Researcher: The surface our nanobody covers on the Bifidobacterium replication protein RepB spans helices and neighboring loops, with aromatic and acidic patches.

The target sequence: MTIQTIRKKRPLPAKELAEAYGVSVRTIKYWNSQTREDWIDEQATLRESIRAYHDDDGHSWSQTAEHFNMTQGAVRQRAYRARKEREAEAKAARPE

The starting nanobody: QVQLQESGGGLVQAGGSLRLSCAASGRTFSTYSMGWFRQAPGKEREFVAAIRAFTGKTKYVDSVKGRFTISRDNSKNTVYLEMNSLKPEDTAVYYCGAMKRGGYGGGFRVEGIYWGQGTQVTVSS

Backbone model:
């Protein structure tokens, strides 16, 4: 039957993921690959998603860390960077 | 934990179309990388299409490019597979898959790997 949850909280080798999905190792590597440009875009989108989840939706840092499967330090850092980016954009758009 | 339920399968003639849906129950759908897989009798489950969390970028196996379209609607916790120009070799049980990942420091962390129960697609000549 389907394996629902892997309880380990560390990166898994492609072989273990392939077995969990019932597919080849090549398929796992293909599914996860991306261009550098796509990676940069994904990171920026993630930062803004984290900021919005905390700042706009009112979730705690603990809830945000759990939601994004990251440490509290990591989500705070990313939200901070996203806030600075929004502030810089807003400042650049203002007359005078 | 997320639960996945596929729907939209059925019997269709070659050249026809179907739209599969995969409804997810759970609060964190938007953070999952979603995919469609299929398994024909006597064969291994093969990758069909995937859509990434956040950016929505898509990937397809070559045999379905130009015919199948994956999409997601985070407000409905649903991923879709639109299948056009269907061929008998597309006959299979189609499974929705979800991988919850963490993304920081360039690392990849898996919290859960989830499968739906599958929906049968049969394409007759």
């Amino acid at each position: 039957m389907t394996i629902q949850t892997i309880r380990k909280k560390r990166p898994l080798p492609a072989k273990e993921l392939a077995e969990a999905y019932g597919v080849s190792v090549r398929t796992i590597k293909y599914w996860n690959s991306q261009t550098r440009e796509d990676w940069i875009d994904e990171q920026a989108t993630l930062r803004e998603s984290i900021r919005a989840y905390h700042d706009d939706d009112g979730h705690s840092w603990s809830q945000t860390a759990e939601h994004f499967n990251m440490t509290q330090g990591a989500v705070r850092q990313r939200a901070y960077r996203a806030r600075k980016e929004r502030e810089a954009e807003a400042k650049a758009a203002r007359p005078e | 934990q997320v639960q996945l339920q596929e729907s939209g399968g059925g019997l269709v003639q070659a050249g026809g179309s179907l739209r599969l849906s995969c409804a997810a129950s759970g609060r964190t759908f938007s953070t999952y990388s979603m995919g469609w897989f299929r398994q024909a009798p006597g064969k291994e489950r093969e990758f069909v299409a995937a859509i990434r969390a956040f950016t929505g970028k898509t990937k397809y196996v070559d045999s379905v490019k130009g015919r199948f379209t994956i999409s997601r609607d985070n407000s409905k916790n649903t991923v879709y597979l639109e299948m056009n120009s269907l061929k008998p070799e597309d006959t299979a049980v189609y499974y929705c898959g979800a991988m919850k990942r963490g993304g920081y420091g360039g690392g990849f962390r898996v919290e859960g790997i989830y499968w739906g129960q599958g929906t049968q697609v049969t394409v007759s000549s």

Numbering runs sequentially along each chain, not by an antibody scheme. How should I read the results?

Modeller: Every structure and binding effect here is computed, not measured. Each trial makes replacements in the binder and is compared with the parent sequence, the best design so far.

Researcher: Take T31S, T55V, K59Q and R109K. On the target, Thr31 touches His67 and Phe68, Thr55 touches Asp41 and Glu42, Lys59 hydrogen-bonds to Tyr30 and Ser33, and Arg109 to the Lys9 backbone.

Modeller: The predicted effect is negative. No reliable pose emerges, so blame can't be assigned.

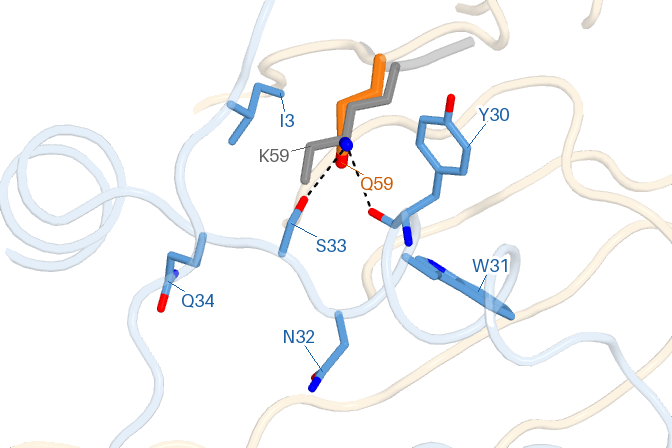
K59Q near target Tyr30 and Ser33, with the old side chain gray, the new one orange and target residues blue. Each close-up shows one of several predicted models, with close polar atoms joined by dashes; the text counts only contacts that most of the models share.

Researcher: What about G35D, F54Y and A98W? Gly35 grazes target Trp31, Phe54 in CDR2 lies against target Thr45, Leu46, Ser49 and Phe68, and Ala98 has no lasting contact.

Modeller: This is computed to be unfavorable, with an uncertain pose. Enlarging two small residues may cause crowding.

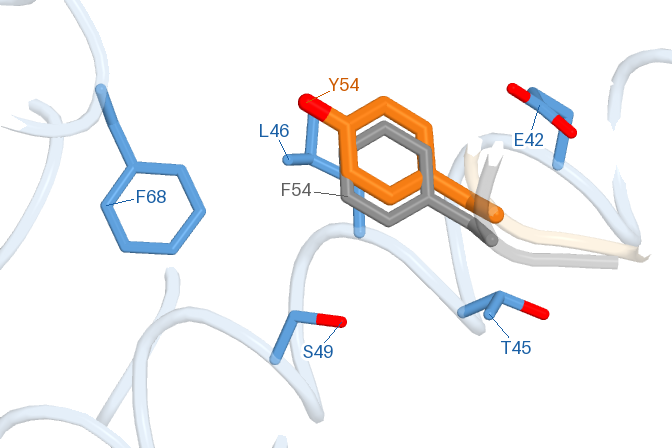
F54Y beside target Thr45, Leu46, Ser49 and Phe68.

Researcher: And T28I with Y104L? Thr28 in CDR1 rests on target His67, while Tyr104 in CDR3 brushes target Arg78.

Modeller: The pair has a negative predicted effect. Both lose a hydroxyl, but there is no dependable pose to explain the result.

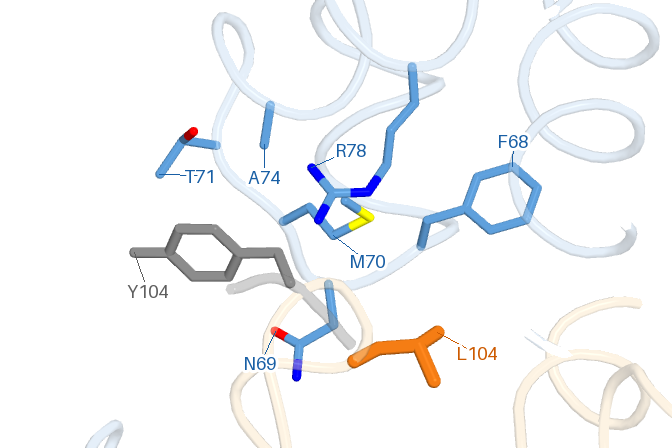
Y104L, laid onto the earlier design's pose, near target Ala74 and Arg78.

Researcher: Consider T28S, T55Y, F108L and I113M. The old residues contact the target at His67, the Asp41–Glu42 pair, Asn32 and Tyr21, respectively.

Modeller: They are computed to be unfavorable together. The binder's placement is unresolved, and so is the cause.

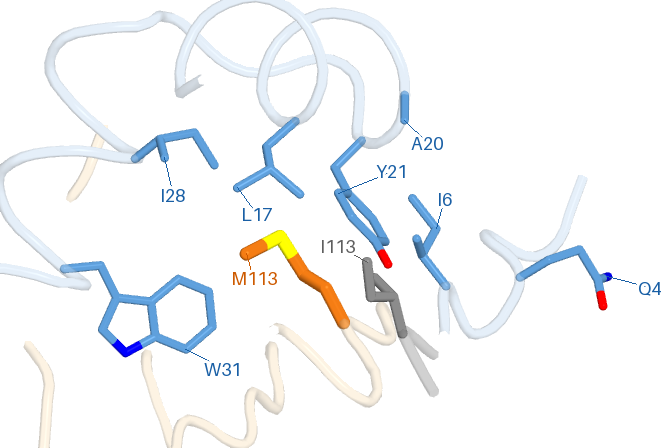
I113M near target Tyr21, Ile28 and Trp31.

Researcher: How about F54A, G102S and Y104W? Phe54 covers the patch around target Leu46, Gly102 has no regular partner, and Tyr104 skims target Arg78.

Modeller: The predicted effect is negative, without a trustworthy pose. Removing the ring at 54 might leave a gap, though that change isn't isolated.

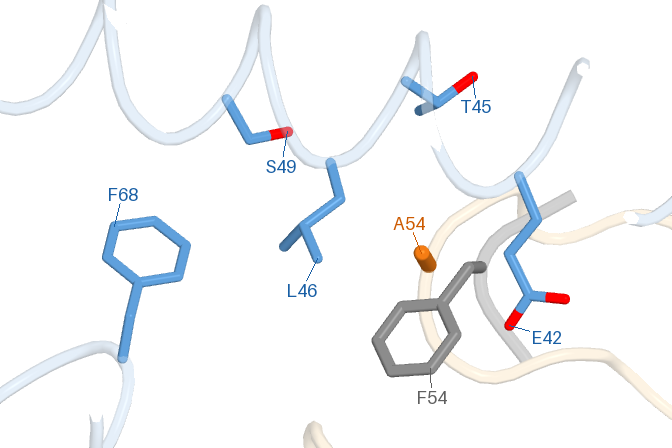
F54A facing target Leu46 and Phe68.

Researcher: And G35K alone, where glycine just reaches target Trp31?

Modeller: It is computed to be unfavorable and gives no convincing pose. As with aspartate earlier, a charged side chain may fit poorly here.

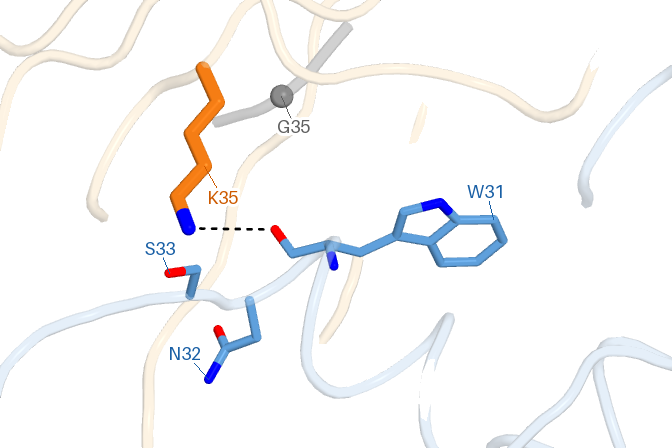
G35K near target Trp31, Asn32 and Ser33.

Researcher: Take R52Y, M99L, F108M and R109Y. Arg52 in CDR2 forms a salt bridge with target Glu42, and the others contact target Trp31, Asn32 and Lys9, respectively.

Modeller: Their predicted effect is negative, and the pose is uncertain. Tyrosine can't form that salt bridge, which may contribute. The starting design remains the parent sequence.

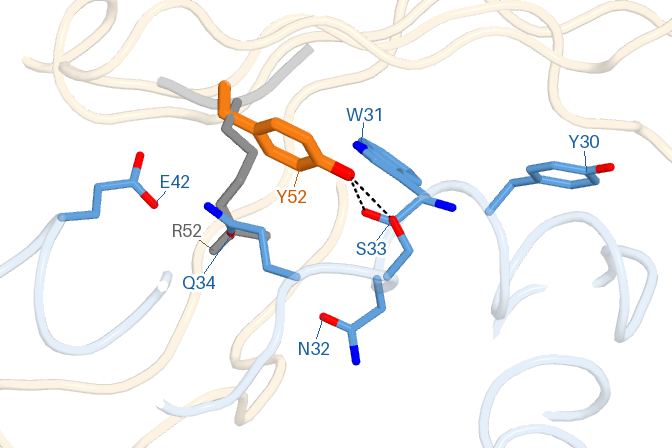
R52Y near target Asn32 and Glu42.

Researcher: What of F54Y with Y114G? Phe54 sits on the patch around target Leu46, and Tyr114 in CDR3 leans on target Gln4.

Modeller: This is computed to be favorable, and both carry forward. Tyr54 keeps the same partners, while Gly114 only grazes the target. New hydrogen bonds join binder Arg52 to the target Asn32 backbone, the binder Ala98 backbone to target Tyr21, and the backbones of binder Phe108 and target Leu12. Glycine may let CDR3 settle differently.

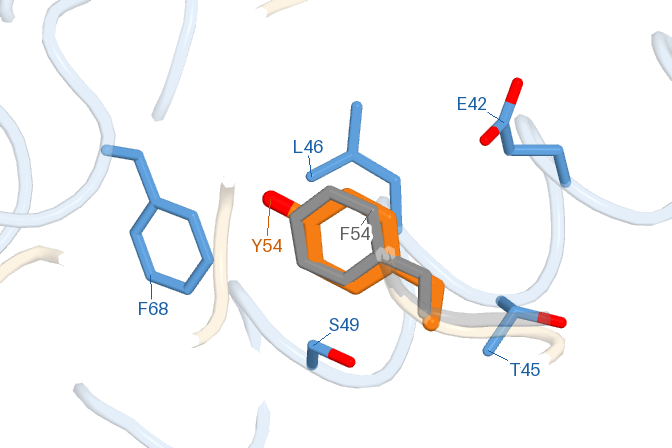
F54Y against target Thr45, Leu46, Ser49 and Phe68.

Researcher: Suppose G114Y restores the tyrosine, where glycine lightly touches target Gln4 and Tyr21.

Modeller: The predicted effect is negative, so glycine stays. Tyr114 meets target Arg7, but the new bonds from binder Ala98 and Phe108 vanish. In this setting, glycine seems to permit them.

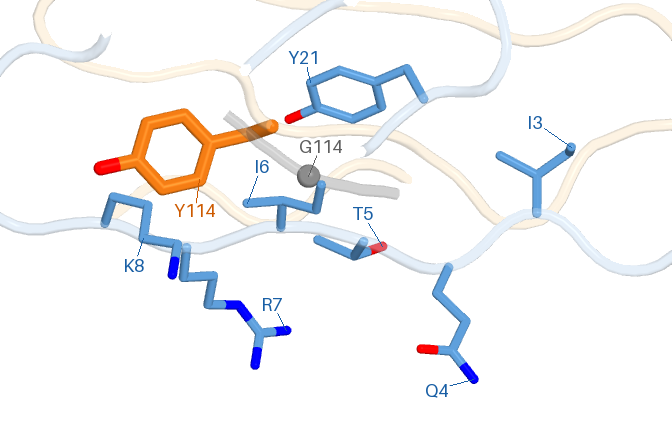
G114Y near target Gln4, Arg7 and Tyr21.

Researcher: Now R52G, R101L, E111L and G112E. Arg52 bonds to target Asn32 and Glu42. Arg101 brushes target Asn32, Glu111 target Ile6 and Asn69, and Gly112 target Ile6.

Modeller: The set is computed to be strongly unfavorable. The binder shifts, Leu101 meets target Thr35 and Arg36, and the other new residues make only glancing contact. Losing the Arg52 bonds plausibly helps dislodge it.

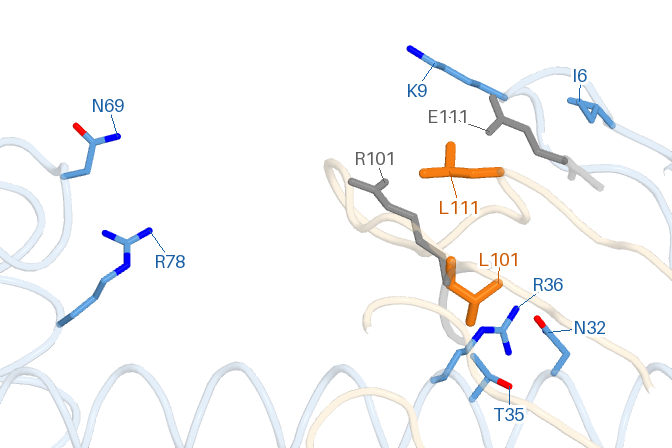
R101L and E111L, with target Lys9, Thr35 and Arg36.

Researcher: What does K100Q do? Lys100 in CDR3 hydrogen-bonds to the target Phe68 backbone.

Modeller: Its predicted effect is positive, and it joins the parent sequence. Gln100 rests against target Asn69 and hydrogen-bonds to it, while binder Met99 gains target Tyr21. An amide can both donate and accept hydrogen bonds, which probably suits asparagine.

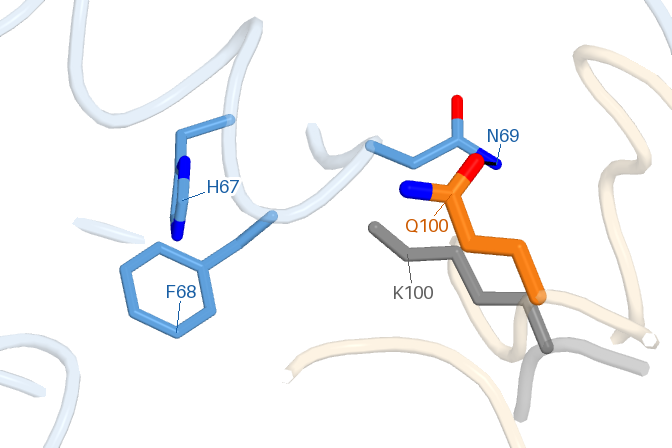
K100Q beside target Phe68 and Asn69.

Researcher: And R52K? Arginine holds target Glu42 and the Asn32 backbone.

Modeller: The predicted effect is large and negative. Lysine makes neither bond and merely skims target Trp31 through Gln34. Charge alone appears insufficient: arginine's longer reach and broad guanidinium group probably let it engage both partners.

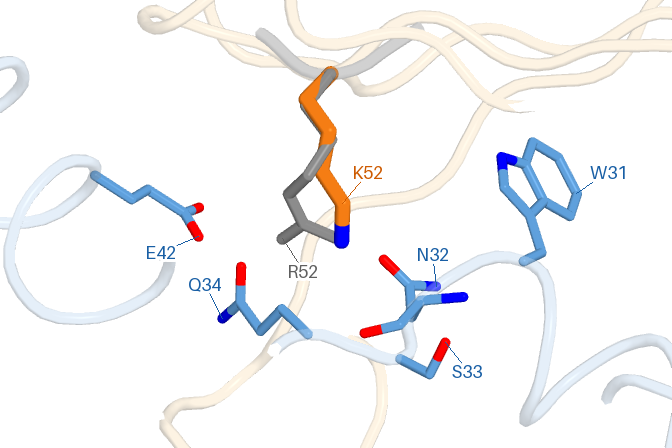
R52K near target Asn32 and Glu42.

Researcher: How does G112D fare, given that glycine hardly contacts target Ile6?

Modeller: It is computed to be about neutral and isn't kept. Asp112 meets target Thr5 and binder Phe108 gains contacts, but binder Met99 loses target Tyr21, perhaps an even trade.

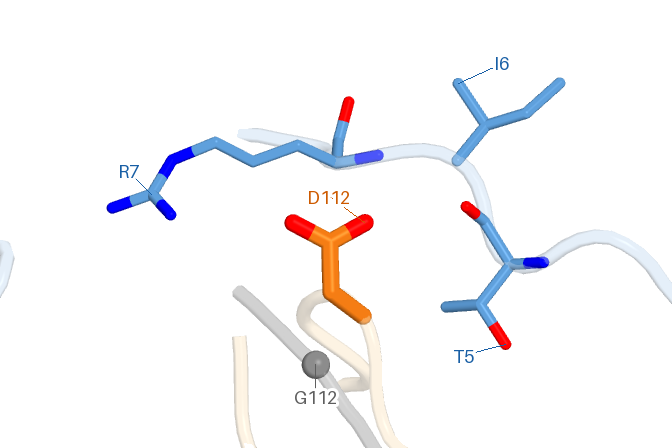
G112D near target Thr5, Ile6 and Arg7.

Researcher: Consider Q100T, F108L and I113S. Gln100 bonds to target Asn69, Phe108 contacts target Asn32 and the Leu12 backbone, and Ile113 lies against target Ile6 and Tyr21.

Modeller: Together they are computed to be highly unfavorable. The pose moves, Thr100 and Ser113 have no stable partners, and Leu108 makes only light contact. The smaller side chains may fall short of the surface.

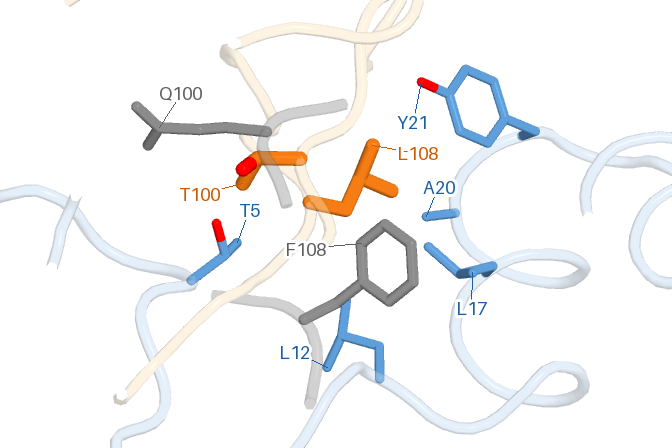
F108L and Q100T, with the old binder laid onto the new pose, and target Thr5, Leu12 and Tyr21 drawn.

Researcher: And F108L by itself, from those same contacts with target Leu12 and Asn32?

Modeller: The predicted effect is negligible, so the parent sequence stands. Leucine nestles against target Leu17 and Asn32. That points to Q100T, I113S or the combination as the previous trial's problem.

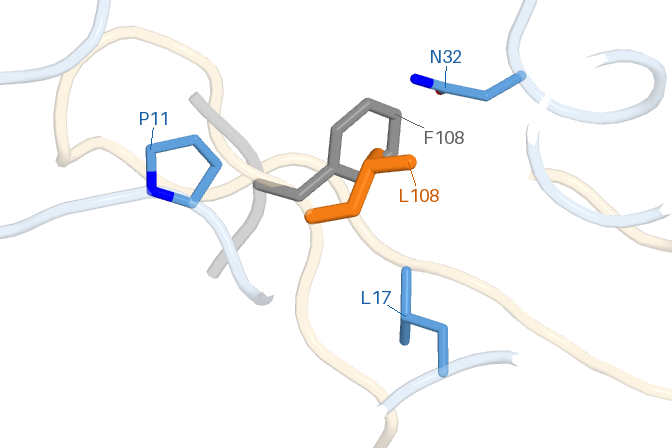
F108L beside target Leu17 and Asn32.

Researcher: What about G35T, I113V and G114L? Gly35 grazes target Trp31, Ile113 contacts target Ile6 and Tyr21, and Gly114 grazes target Gln4.

Modeller: These are computed to make little difference, and none is retained. Thr35 hydrogen-bonds to target Trp31, so a small neutral residue apparently fits. Val113 loses isoleucine's packing, possibly offsetting that, and Leu114 makes only faint contact.

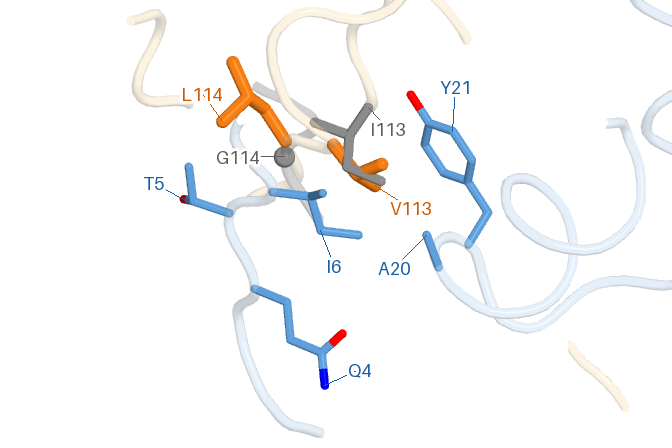
I113V and G114L near target Gln4, Thr5 and Tyr21.

Researcher: Take Y104D, E111T and G114Y. In the parent sequence, Tyr104 lies on target Ala74 and Arg78, Glu111 forms a salt bridge with target Arg7, and Gly114 brushes target Gln4.

Modeller: The predicted effect is positive, and all three carry forward. In a shifted pose, Asp104 hydrogen-bonds to target Thr71, Thr111 touches target Pro11 and bonds to target Asn69, and Tyr114 rests on target Thr5. Short polar side chains may suit that target loop around Asn69. Since G114Y alone was computed to be unfavorable earlier, either its context matters or the other replacements outweigh it.

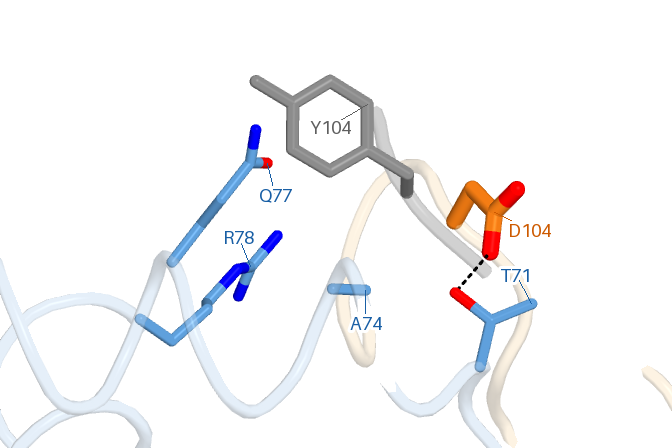
Y104D near target Thr71, Ala74 and Arg78.

Researcher: And S33T, R101L, F108Y and V110I? Ser33 skims target Trp31, Arg101 pairs with target Glu42 and bonds through its backbone to target Asn69, Phe108 brushes target Asn32 and Gln43, and Val110 contacts target Leu17 and Asn32.

Modeller: This is computed to be favorable, and all four are kept. Tyr108 lies against target Leu46 and Met70, Thr33 and Ile110 keep their partners, and Leu101 retains only the backbone bond. Binder Gly103 gains a backbone bond with target Thr71, which binder Asp104 releases. Added nonpolar packing may outweigh the lost salt bridge, but no replacement is isolated.

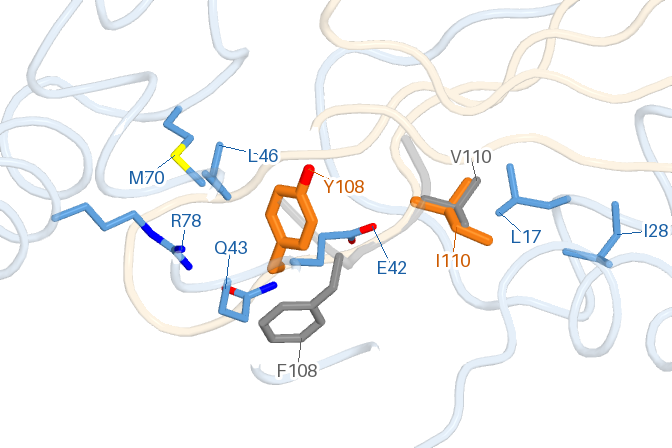
V110I and F108Y, with target Leu17, Leu46 and Met70.

Researcher: Which design is best overall?

Modeller: That one, with a confidently modelled interface and a large predicted gain over the start.

Its sequence: QVQLQESGGGLVQAGGSLRLSCAASGRTFSTYTMGWFRQAPGKEREFVAAIRAYTGKTKYVDSVKGRFTISRDNSKNTVYLEMNSLKPEDTAVYYCGAMQLGGDGGGYRITGIYWGQGTQVTVSS

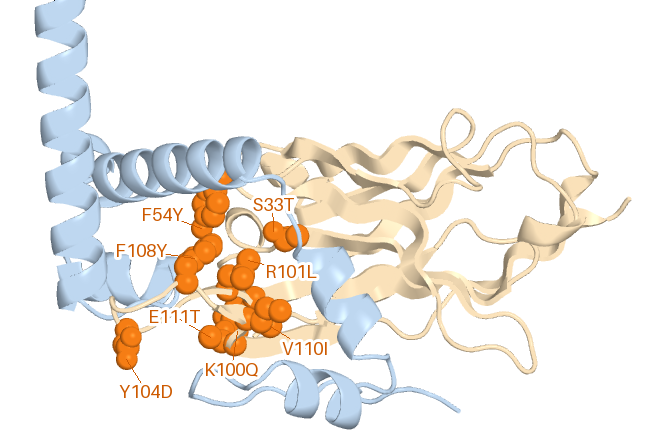
The whole final complex, target pale blue and binder pale orange, with side chains that differ from the start as orange spheres.

Researcher: So what does this target want from a binder?

Modeller: The predictions favor arginine at binder position 52, bridging target Asn32 and Glu42, and glutamine at 100 beside target Asn69. Those have the most direct support.

In the best model, the binder's aromatic Tyr54 and Tyr108 cover the region around target Leu46, and its Lys57 pairs with target Asp38 and Asp41. Its hydrophobic Phe37, Phe47, Met99, Ile113 and Trp115 gather around target Trp31, with the last two also reaching target Tyr21. Its Thr111 and CDR3 backbone supply hydrogen bonds to target Asn69 and Thr71.

The predictions disfavor replacing binder Arg52, even with lysine, putting a charge at 35, or shrinking 100 and 113 together. The preferred residue at 114 may depend on the rest of CDR3.